Stepwise substitution of a nanobody against a spore coat U/FanG domain protein

The target was the spore coat protein U/FanG domain-containing protein from Zetaproteobacteria bacterium CG_4_9_14_3_um_filter_53_7, and the binder was a nanobody of 117 residues. Each step substituted one or more binder residues in the best design found up to that point, called the parent. All structures and outcomes described here were computed and none was measured, so whether any of these designs binds in reality is unknown. Residues are numbered sequentially along each chain, not by an antibody scheme.

Target sequence: MNAKSSNKLYILAGMLIAGLLPMQASAYTTTTTMNVSLEVQPVPPNVTVSPLDFGVWTNQSSLSAQTDLIITATPGMAYTVEADFGQNPSGASRFMLHSGGVSTFFYDLFNDAAHTPITTAGTSTPLFSGTATATAATHTIYAVAVPPGGTPLPDAYGFYNDVVTLTISY

Starting binder sequence: QVQLQESGGGLVQAGGSLRLSCAASGSTSGINNYGWYRQAPGKQRELVAVIADDVALYADSVKGRFTISRDNAKNTVYLQMDSLRPEDTAVYYCNANKNGDFDDDYWGQGTQVTVSS

Predicted starting complex, target first:
Amino acid sequence: MNAKSSNKLYILAGMLIAGLLPMQASAYTTTTTMNVSLEVQPVPPNVTVSPLDFGVWTNQSSLSAQTDLIITATPGMAYTVEADFGQNPSGASRFMLHSGGVSTFFYDLFNDAAHTPITTAGTSTPLFSGTATATAATHTIYAVAVPPGGTPLPDAYGFYNDVVTLTISY
Amino acid sequence: QVQLQESGGGLVQAGGSLRLSCAASGSTSGINNYGWYRQAPGKQRELVAVIADDVALYADSVKGRFTISRDNAKNTVYLQMDSLRPEDTAVYYCNANKNGDFDDDYWGQGTQVTVSS
């Protein structure tokens, strides 16, 4: 068949016989789907804070202290920082507790050096909000402490402590 | 000895304002801190505000509504109470602390504040 039409029949016969036959006799097909998924979650911010230490009370009417909170997060990430009322609250007011368990010092937290009162929402004080950049952010926590009225002196010597939980939302 | 006398309490509608005064008399030199405390029926006395020199601290429930101030020439401390709520109803007590020592602690007899809805 291909040999004498010769160069043309060789080409046509090869292509017509092999290439033009439908190969559908063995191929009924059915299909199904596979769900393929991935979740991307934000990387948690890295947060450090030094202790807030008022030092030694030597009969001052008040004490001031400050510390830095350092936060590193994915650039462009919005975040907020909130403080709870510590381990020795009275309502939403913060107290340091004497190691003997009776005497207290009243204190509060601020986000500016002028000690502007922060209105709390529910169970926390909103200290800071920000948007991360390529460099770590520094937020300064300011604090003031005063002795409360009615506390007897003889049991007042020694260390006063509280623990505040900082919550970072991102 | 220091004597404290509160005044300015009374009955007020919710959203209204009152100004409390506390006059200190006697040996008032060395008073470091003044404070306002309140006690509602069946509740413990709670701190409202403290002023030490020019530094003021507030209980959260009153922040932005109440302002503590003092006039050293008159030995008088004030509590300006704005946007009053029924839950502010209490007897309000003035406190003074002399030299910042816990032993030099003085209290007034209290003034009633009643906030009606």

In its modelled pose, the starting nanobody used all three CDRs and part of its framework. Binder L57, in CDR2, sat on a nonpolar patch of target strands formed by F106, F110, V144 and V146, with Y107 alongside. Binder V50 and V55 touched V146 and V144, and framework L47 touched F106. Nearby, binder N32, N33, A52 and D53 met target S61, the last through a side-chain hydrogen bond. Binder Y58 lay on P117, D60 met A92 and T120, and K63 formed a salt bridge with D108, although R94 was also close. In CDR3, binder F102 contacted F105, P147, T151, L153 and A156, while D105 and framework W107 rested on the glycines at 149 and 150.

The first step combined D53N/N95L/D101L, one substitution in CDR2 and two in CDR3. The combination was disfavored by the calculation relative to the starting design, which remained the parent. In the parent, D53 hydrogen-bonded to target S61, whereas N95 and D101 made only marginal contact with G149 and N59. The triple variant had no reliable modelled pose, so its new contacts cannot be described. Loss of the aspartate's charge may have weakened the polar contact at S61, but the three effects cannot be separated.

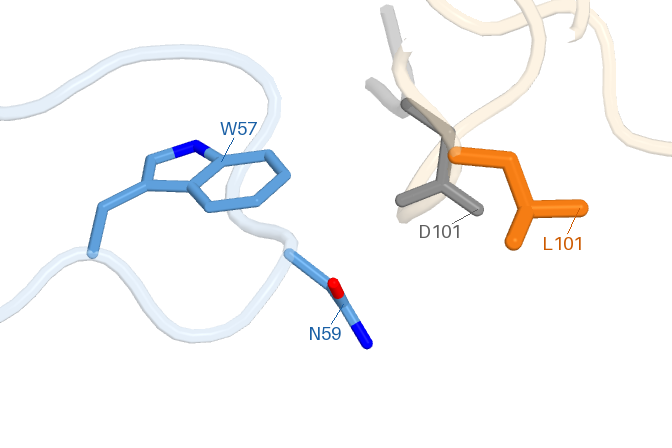
Close-up of D101L near target residues W57 and N59, with the old side chain in gray, the new one in orange and the target's residues in blue. Each close-up shows one of several predicted models, with close polar atoms joined by dashes; some don't hold up in repeat predictions, and the text doesn't count them.

The next step joined N32L in CDR1, V55I in CDR2 and F102T in CDR3. Together they were strongly favored by the calculation, and all three were carried into the new parent. L32 touched target W57 and N59 as well as S61, which had been the only contact of N32. I55 kept the contact with V144. T102 gave up nearly all of the phenylalanine's contacts, retaining a marginal one with L153, yet N33 and N97 gained hydrogen bonds to the backbone of P147 and P148. The added nonpolar surface at position 32 probably suited W57, but no single substitution can be credited with the gain.

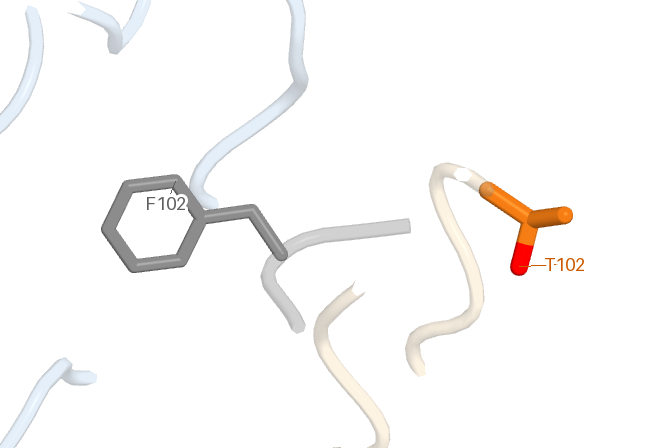
Close-up of F102T, with the old binder laid onto the new pose and no target residue close enough to be drawn.

N99F was then made alone in CDR3. It was favored by the calculation and became part of the parent. N99 had touched only target W57; F99 reached W57, N59 and L153. The likely reason is that a large aromatic side chain covers more of this mixed, partly nonpolar surface than a small polar one.

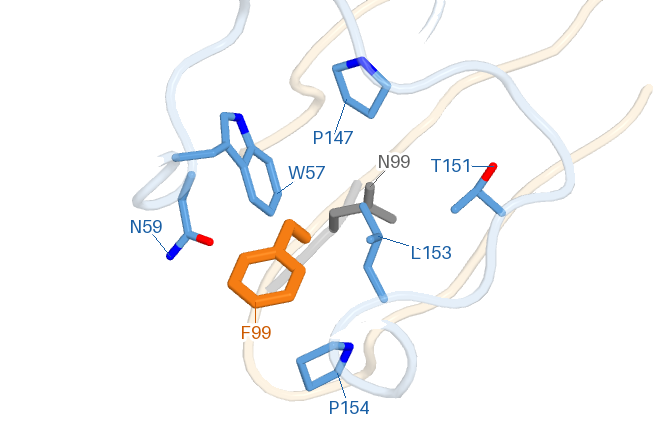
Close-up of N99F near target residues W57, N59, P147, T151, L153 and P154.

Another single CDR3 substitution followed, N97R. This too was favored by the calculation and was kept. The N97 side chain had hydrogen-bonded to the backbone of target P147 and P148. R97 bonded instead to the backbone of P148 and T151, and also lay against P148 and L153. Its greater length plausibly let it combine polar and nonpolar contacts along this loop.

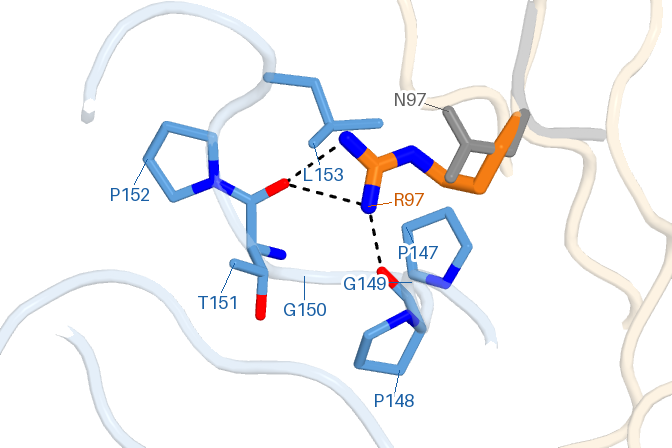
Close-up of N97R near target residues P147, P148, G149, G150, T151, P152 and L153.

In CDR2, A52F replaced a very small side chain with a large aromatic one. The substitution was strongly disfavored by the calculation, and the parent was unchanged. A52 had rested on target S61, and with F52 the model no longer placed the binder reliably. Phenylalanine was probably too bulky for the space that alanine occupied.

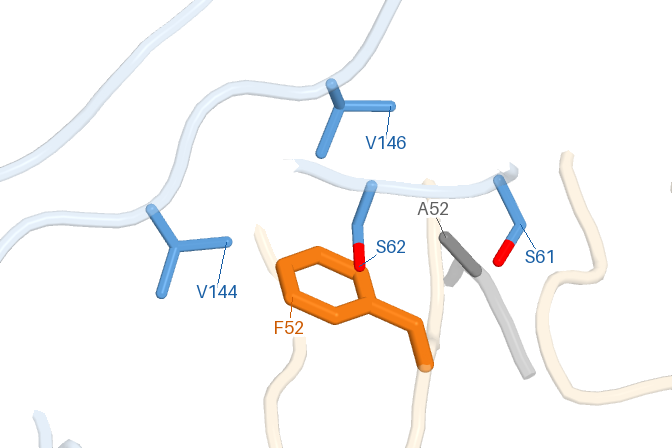
Close-up of A52F near target residues S61, S62, V144 and V146.

I55L/F99Y/D104V changed CDR2 and CDR3 together. The set was strongly disfavored by the calculation, so none of it was retained. The contacts alone would not have suggested this: L55 kept V144 and added H115, Y99 touched W57 as well as N59, and V104 lay on P152, where D104 had only grazed L153 and P154. Against these gains, Y58 lost its contact with P117, and R97 exchanged L153 for P147. The lost contacts may have contributed, but they hardly account for so large a drop, and the responsible substitution cannot be identified.

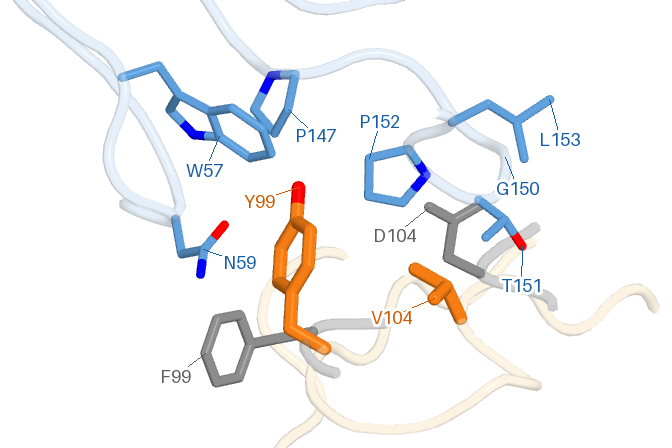
Close-up of F99Y and D104V near target residues W57, N59, P147, G150, T151, P152 and L153.

D53K tested position 53 on its own. It was strongly disfavored by the calculation, and D53 stayed in the parent. The aspartate's hydrogen bond to target S61 had no dependable counterpart, because the variant's pose was uncertain. Lysine is longer and carries the opposite charge, and either property could have made it unsuitable here.

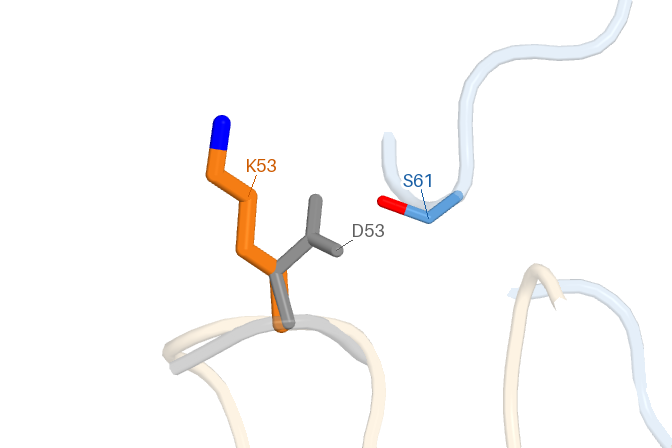
Close-up of D53K near target residue S61.

At the end of CDR2, A59S introduced a small hydroxyl group. The calculation neither favored nor disfavored it, and A59 was retained. A59 had been at the margin of the interface, near target S93 and F106, and S59 was equally marginal, with A92 also nearby. A backbone hydrogen bond between binder D60 and target A92 appeared, as did a contact between Y37 and G149, without a matching gain in the outcome. The small effect is consistent with a small change at a peripheral site.

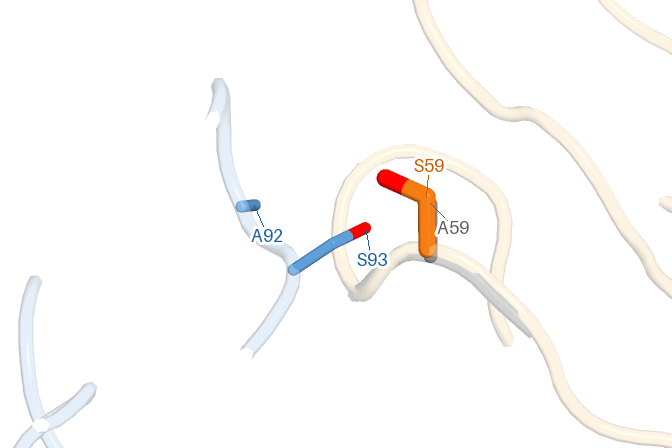
Close-up of A59S near target residues A92 and S93.

V50I/D53N/D104F altered two CDR2 positions and one in CDR3. The triple substitution was strongly disfavored by the calculation, and the parent stood. V50 had touched target F106 and V146, D53 had bonded to S61, and D104 had lain close to L153 and P154 without much contact. No trustworthy pose was obtained for the variant. Extra bulk at positions 50 and 104 and the loss of charge at 53 are all possible causes, which this step cannot distinguish.

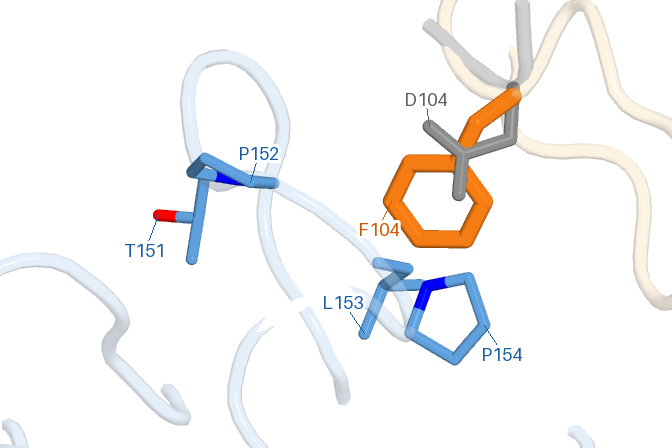
Close-up of D104F, with the variant laid onto the earlier design's pose, near target residues T151, P152, L153 and P154.

L57F, another single substitution, exchanged one nonpolar side chain for a larger one. It was strongly disfavored by the calculation and was not kept. L57 had contacted target F106, F110, V144 and V146, the core of the nonpolar patch, and F57 left the modelled pose unreliable. Since both residues are hydrophobic, shape and size are the likelier problem: the patch appears fitted to leucine.

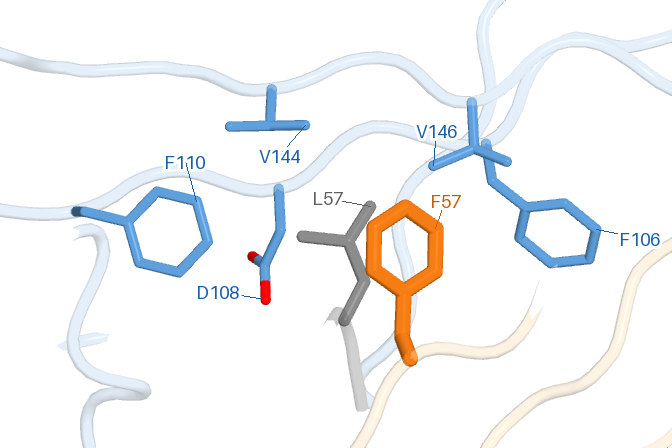
Close-up of L57F near target residues F106, D108, F110, V144 and V146.

N33H/D53E/F99L touched all three CDRs. The calculation strongly disfavored the combination, leaving the parent as before. N33 had hydrogen-bonded to the backbone of target P147, D53 to S61, and F99 had rested on N59; none of these contacts could be traced with confidence in the variant. Glutamate keeps the negative charge of aspartate but is longer, so charge alone may not be enough at position 53, although the other two substitutions could equally explain the result.

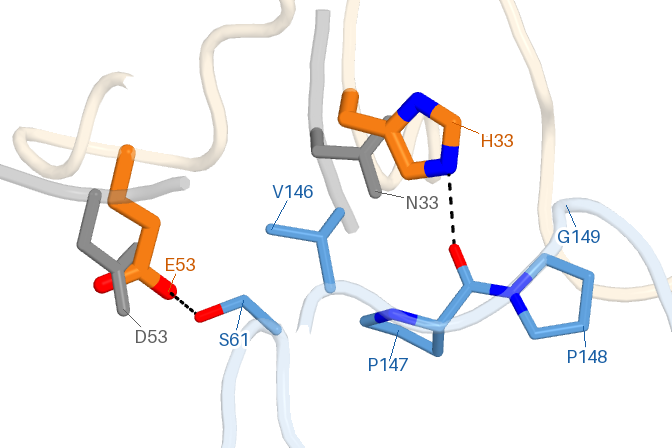
Close-up of N33H and D53E near target residues S61, V146, P147, P148 and G149.

Y58A removed an aromatic side chain from CDR2. It was strongly disfavored by the calculation, and Y58 remained. The tyrosine had covered target P117, whereas A58 came only marginally near F106. The binder also shifted: K63 lost its contact with P117 and its hydrogen bond to the backbone of I118, and R97 lost L153. The tyrosine's bulk therefore seems to help hold this side of the binder in place.

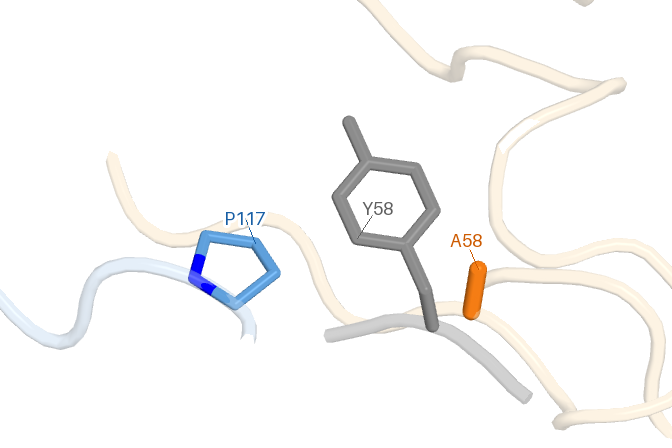
Close-up of Y58A near target residue P117.

L32R/D53Y/R97G combined one substitution from each CDR. It was strongly disfavored by the calculation, and the parent was kept. In that parent, L32 lay on target W57 and S61, D53 bonded to S61, and R97 both bonded to and lay against the loop from P148 to L153. The variant had no dependable pose. Glycine has no side chain with which to replace the contacts of R97, but the shares of the three substitutions remain unknown.

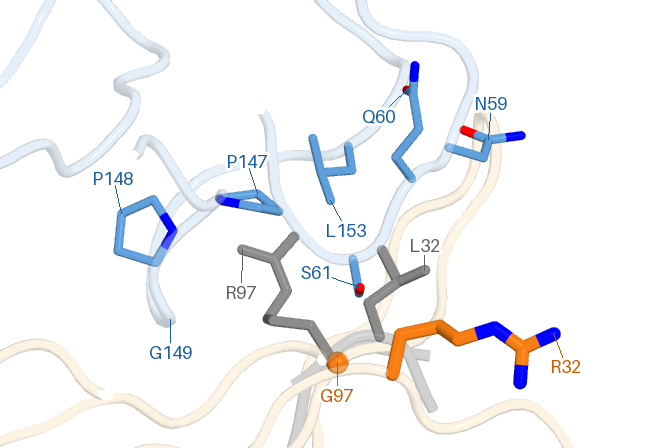
Close-up of L32R and R97G, with the variant laid onto the earlier design's pose, near target residues N59, Q60, S61, P147, P148, G149 and L153.

R97L returned to position 97 alone. It was neither favored nor disfavored by the calculation, and arginine was retained. L97 gave up the hydrogen bonds to the backbone of target P148 and T151 and the contacts with P148 and L153, but lay on P147. Elsewhere F99 gained a contact with D155, D104 came close to the like charge of D155, and K63 lost its bond to I118. A nonpolar side chain thus seems able to stand in for arginine on this proline-rich surface.

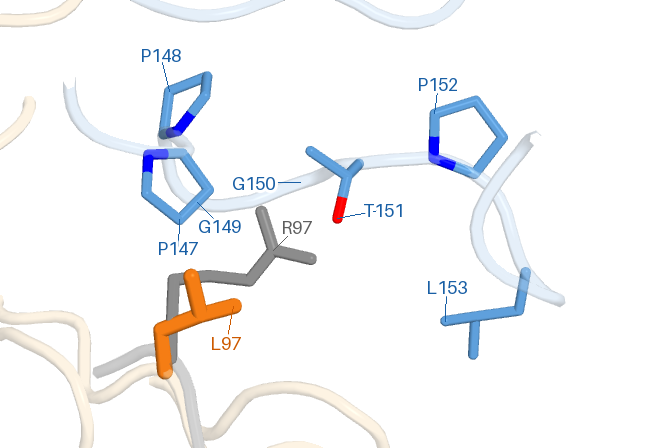
Close-up of R97L near target residues P147, P148, G149, G150, T151, P152 and L153.

Y58D/N95S/F99H placed smaller or more polar side chains at three positions. The combination was strongly disfavored by the calculation and left the parent unaltered. Y58 had covered target P117, F99 had touched N59, and N95 had only grazed G149. No reliable pose was found for the variant. Loss of the aromatic bulk at position 58 is a plausible contributor, given the outcome of Y58A, though F99H and N95S cannot be excluded.

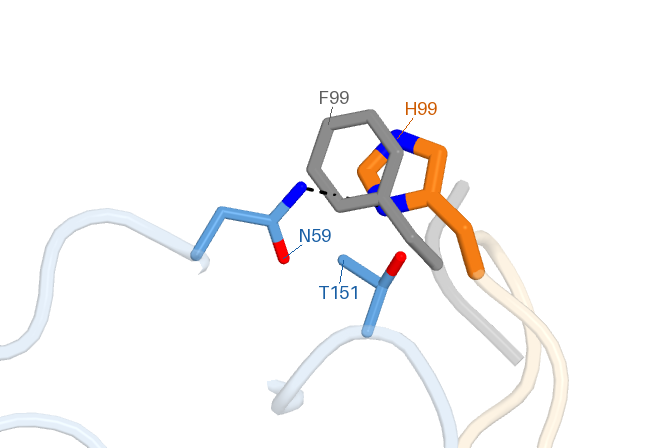
Close-up of F99H near target residues N59 and T151.

L32I exchanged two nonpolar side chains of equal size but different branching in CDR1. The calculation neither favored nor disfavored it, and leucine stayed. L32 had touched target W57 and S61; I32 kept only S61. The hydrophobic character shared by the two residues may matter more here than the exact shape.

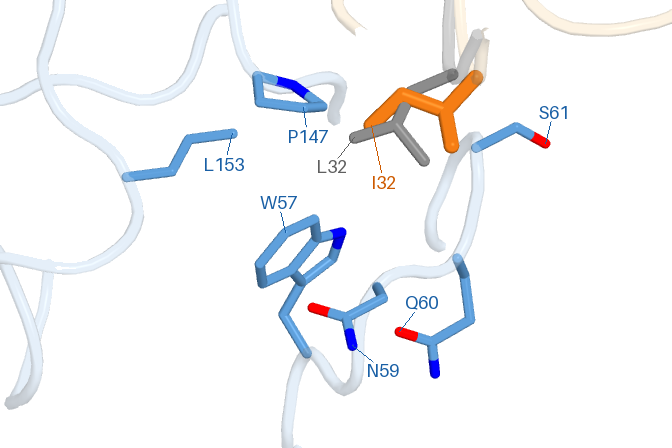
Close-up of L32I near target residues W57, N59, Q60, S61, P147 and L153.

R97Q put a shorter, uncharged polar side chain at position 97. It was disfavored by the calculation, and R97 was kept. Q97 held the hydrogen bond to the backbone of target P148 but lost the one to T151 and the contacts with P148 and L153. N33 meanwhile turned from the backbone of P147 to S61, and V50 lost F106. With the result for leucine in mind, the likely deficit is nonpolar coverage, which glutamine supplies less well than either arginine or leucine.

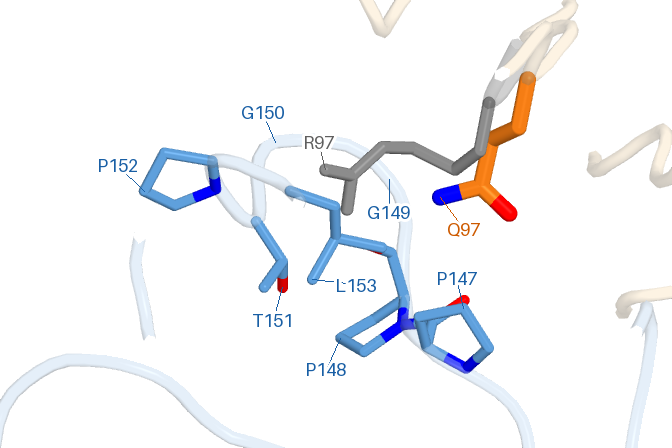
Close-up of R97Q near target residues P147, P148, G149, G150, T151, P152 and L153.

The overall best design was therefore the parent that resulted from N97R. It carries N32L, V55I, N97R, N99F and F102T, and the calculation strongly favored it over the starting design.

Final binder sequence: QVQLQESGGGLVQAGGSLRLSCAASGSTSGILNYGWYRQAPGKQRELVAVIADDIALYADSVKGRFTISRDNAKNTVYLQMDSLRPEDTAVYYCNARKFGDTDDDYWGQGTQVTVSS

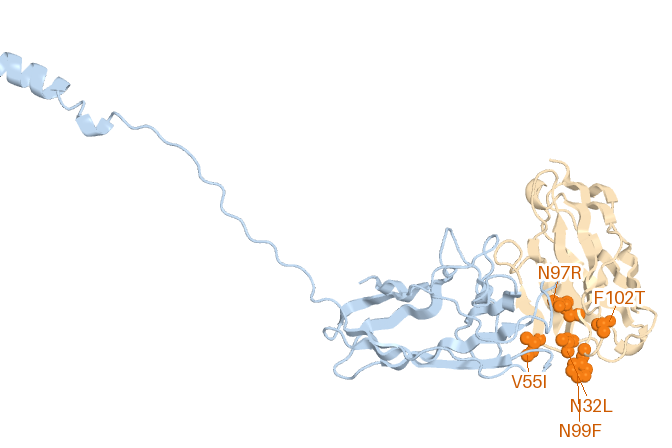
The whole final complex, with the target in pale blue, the binder in pale orange and the side chains that differ from the start shown as orange spheres.

Taken together, the predictions favor a binder that fits closely against the nonpolar strand patch and lays longer side chains along the neighboring loops. At the patch of F106, F110, V144 and V146, they favor leucine at position 57 and disfavor phenylalanine. Position 52, facing S61, calls for a small residue such as alanine. Position 58 needs the aromatic bulk of tyrosine over P117, since alanine alone was strongly disfavored.

Near W57 and S61, a nonpolar residue at position 32 appears suitable, with leucine and isoleucine equivalent; arginine there was tried only in combination. At position 53, aspartate bonded to S61 is the best-supported choice. Lysine was clearly disfavored, while asparagine, glutamate and tyrosine failed only alongside other substitutions.

Along the loop from P147 to L153, position 97 favors a side chain that offers nonpolar coverage, whether arginine or leucine, over glutamine. Position 99 favors phenylalanine over asparagine, while tyrosine, leucine and histidine remain unresolved because each was tested in a disfavored combination. The same doubt applies to positions 50, 55, 95, 101, 102 and 104, where no substitution was isolated. The main things to avoid are added bulk at positions 52 and 57, loss of bulk at position 58, and a positive charge at position 53.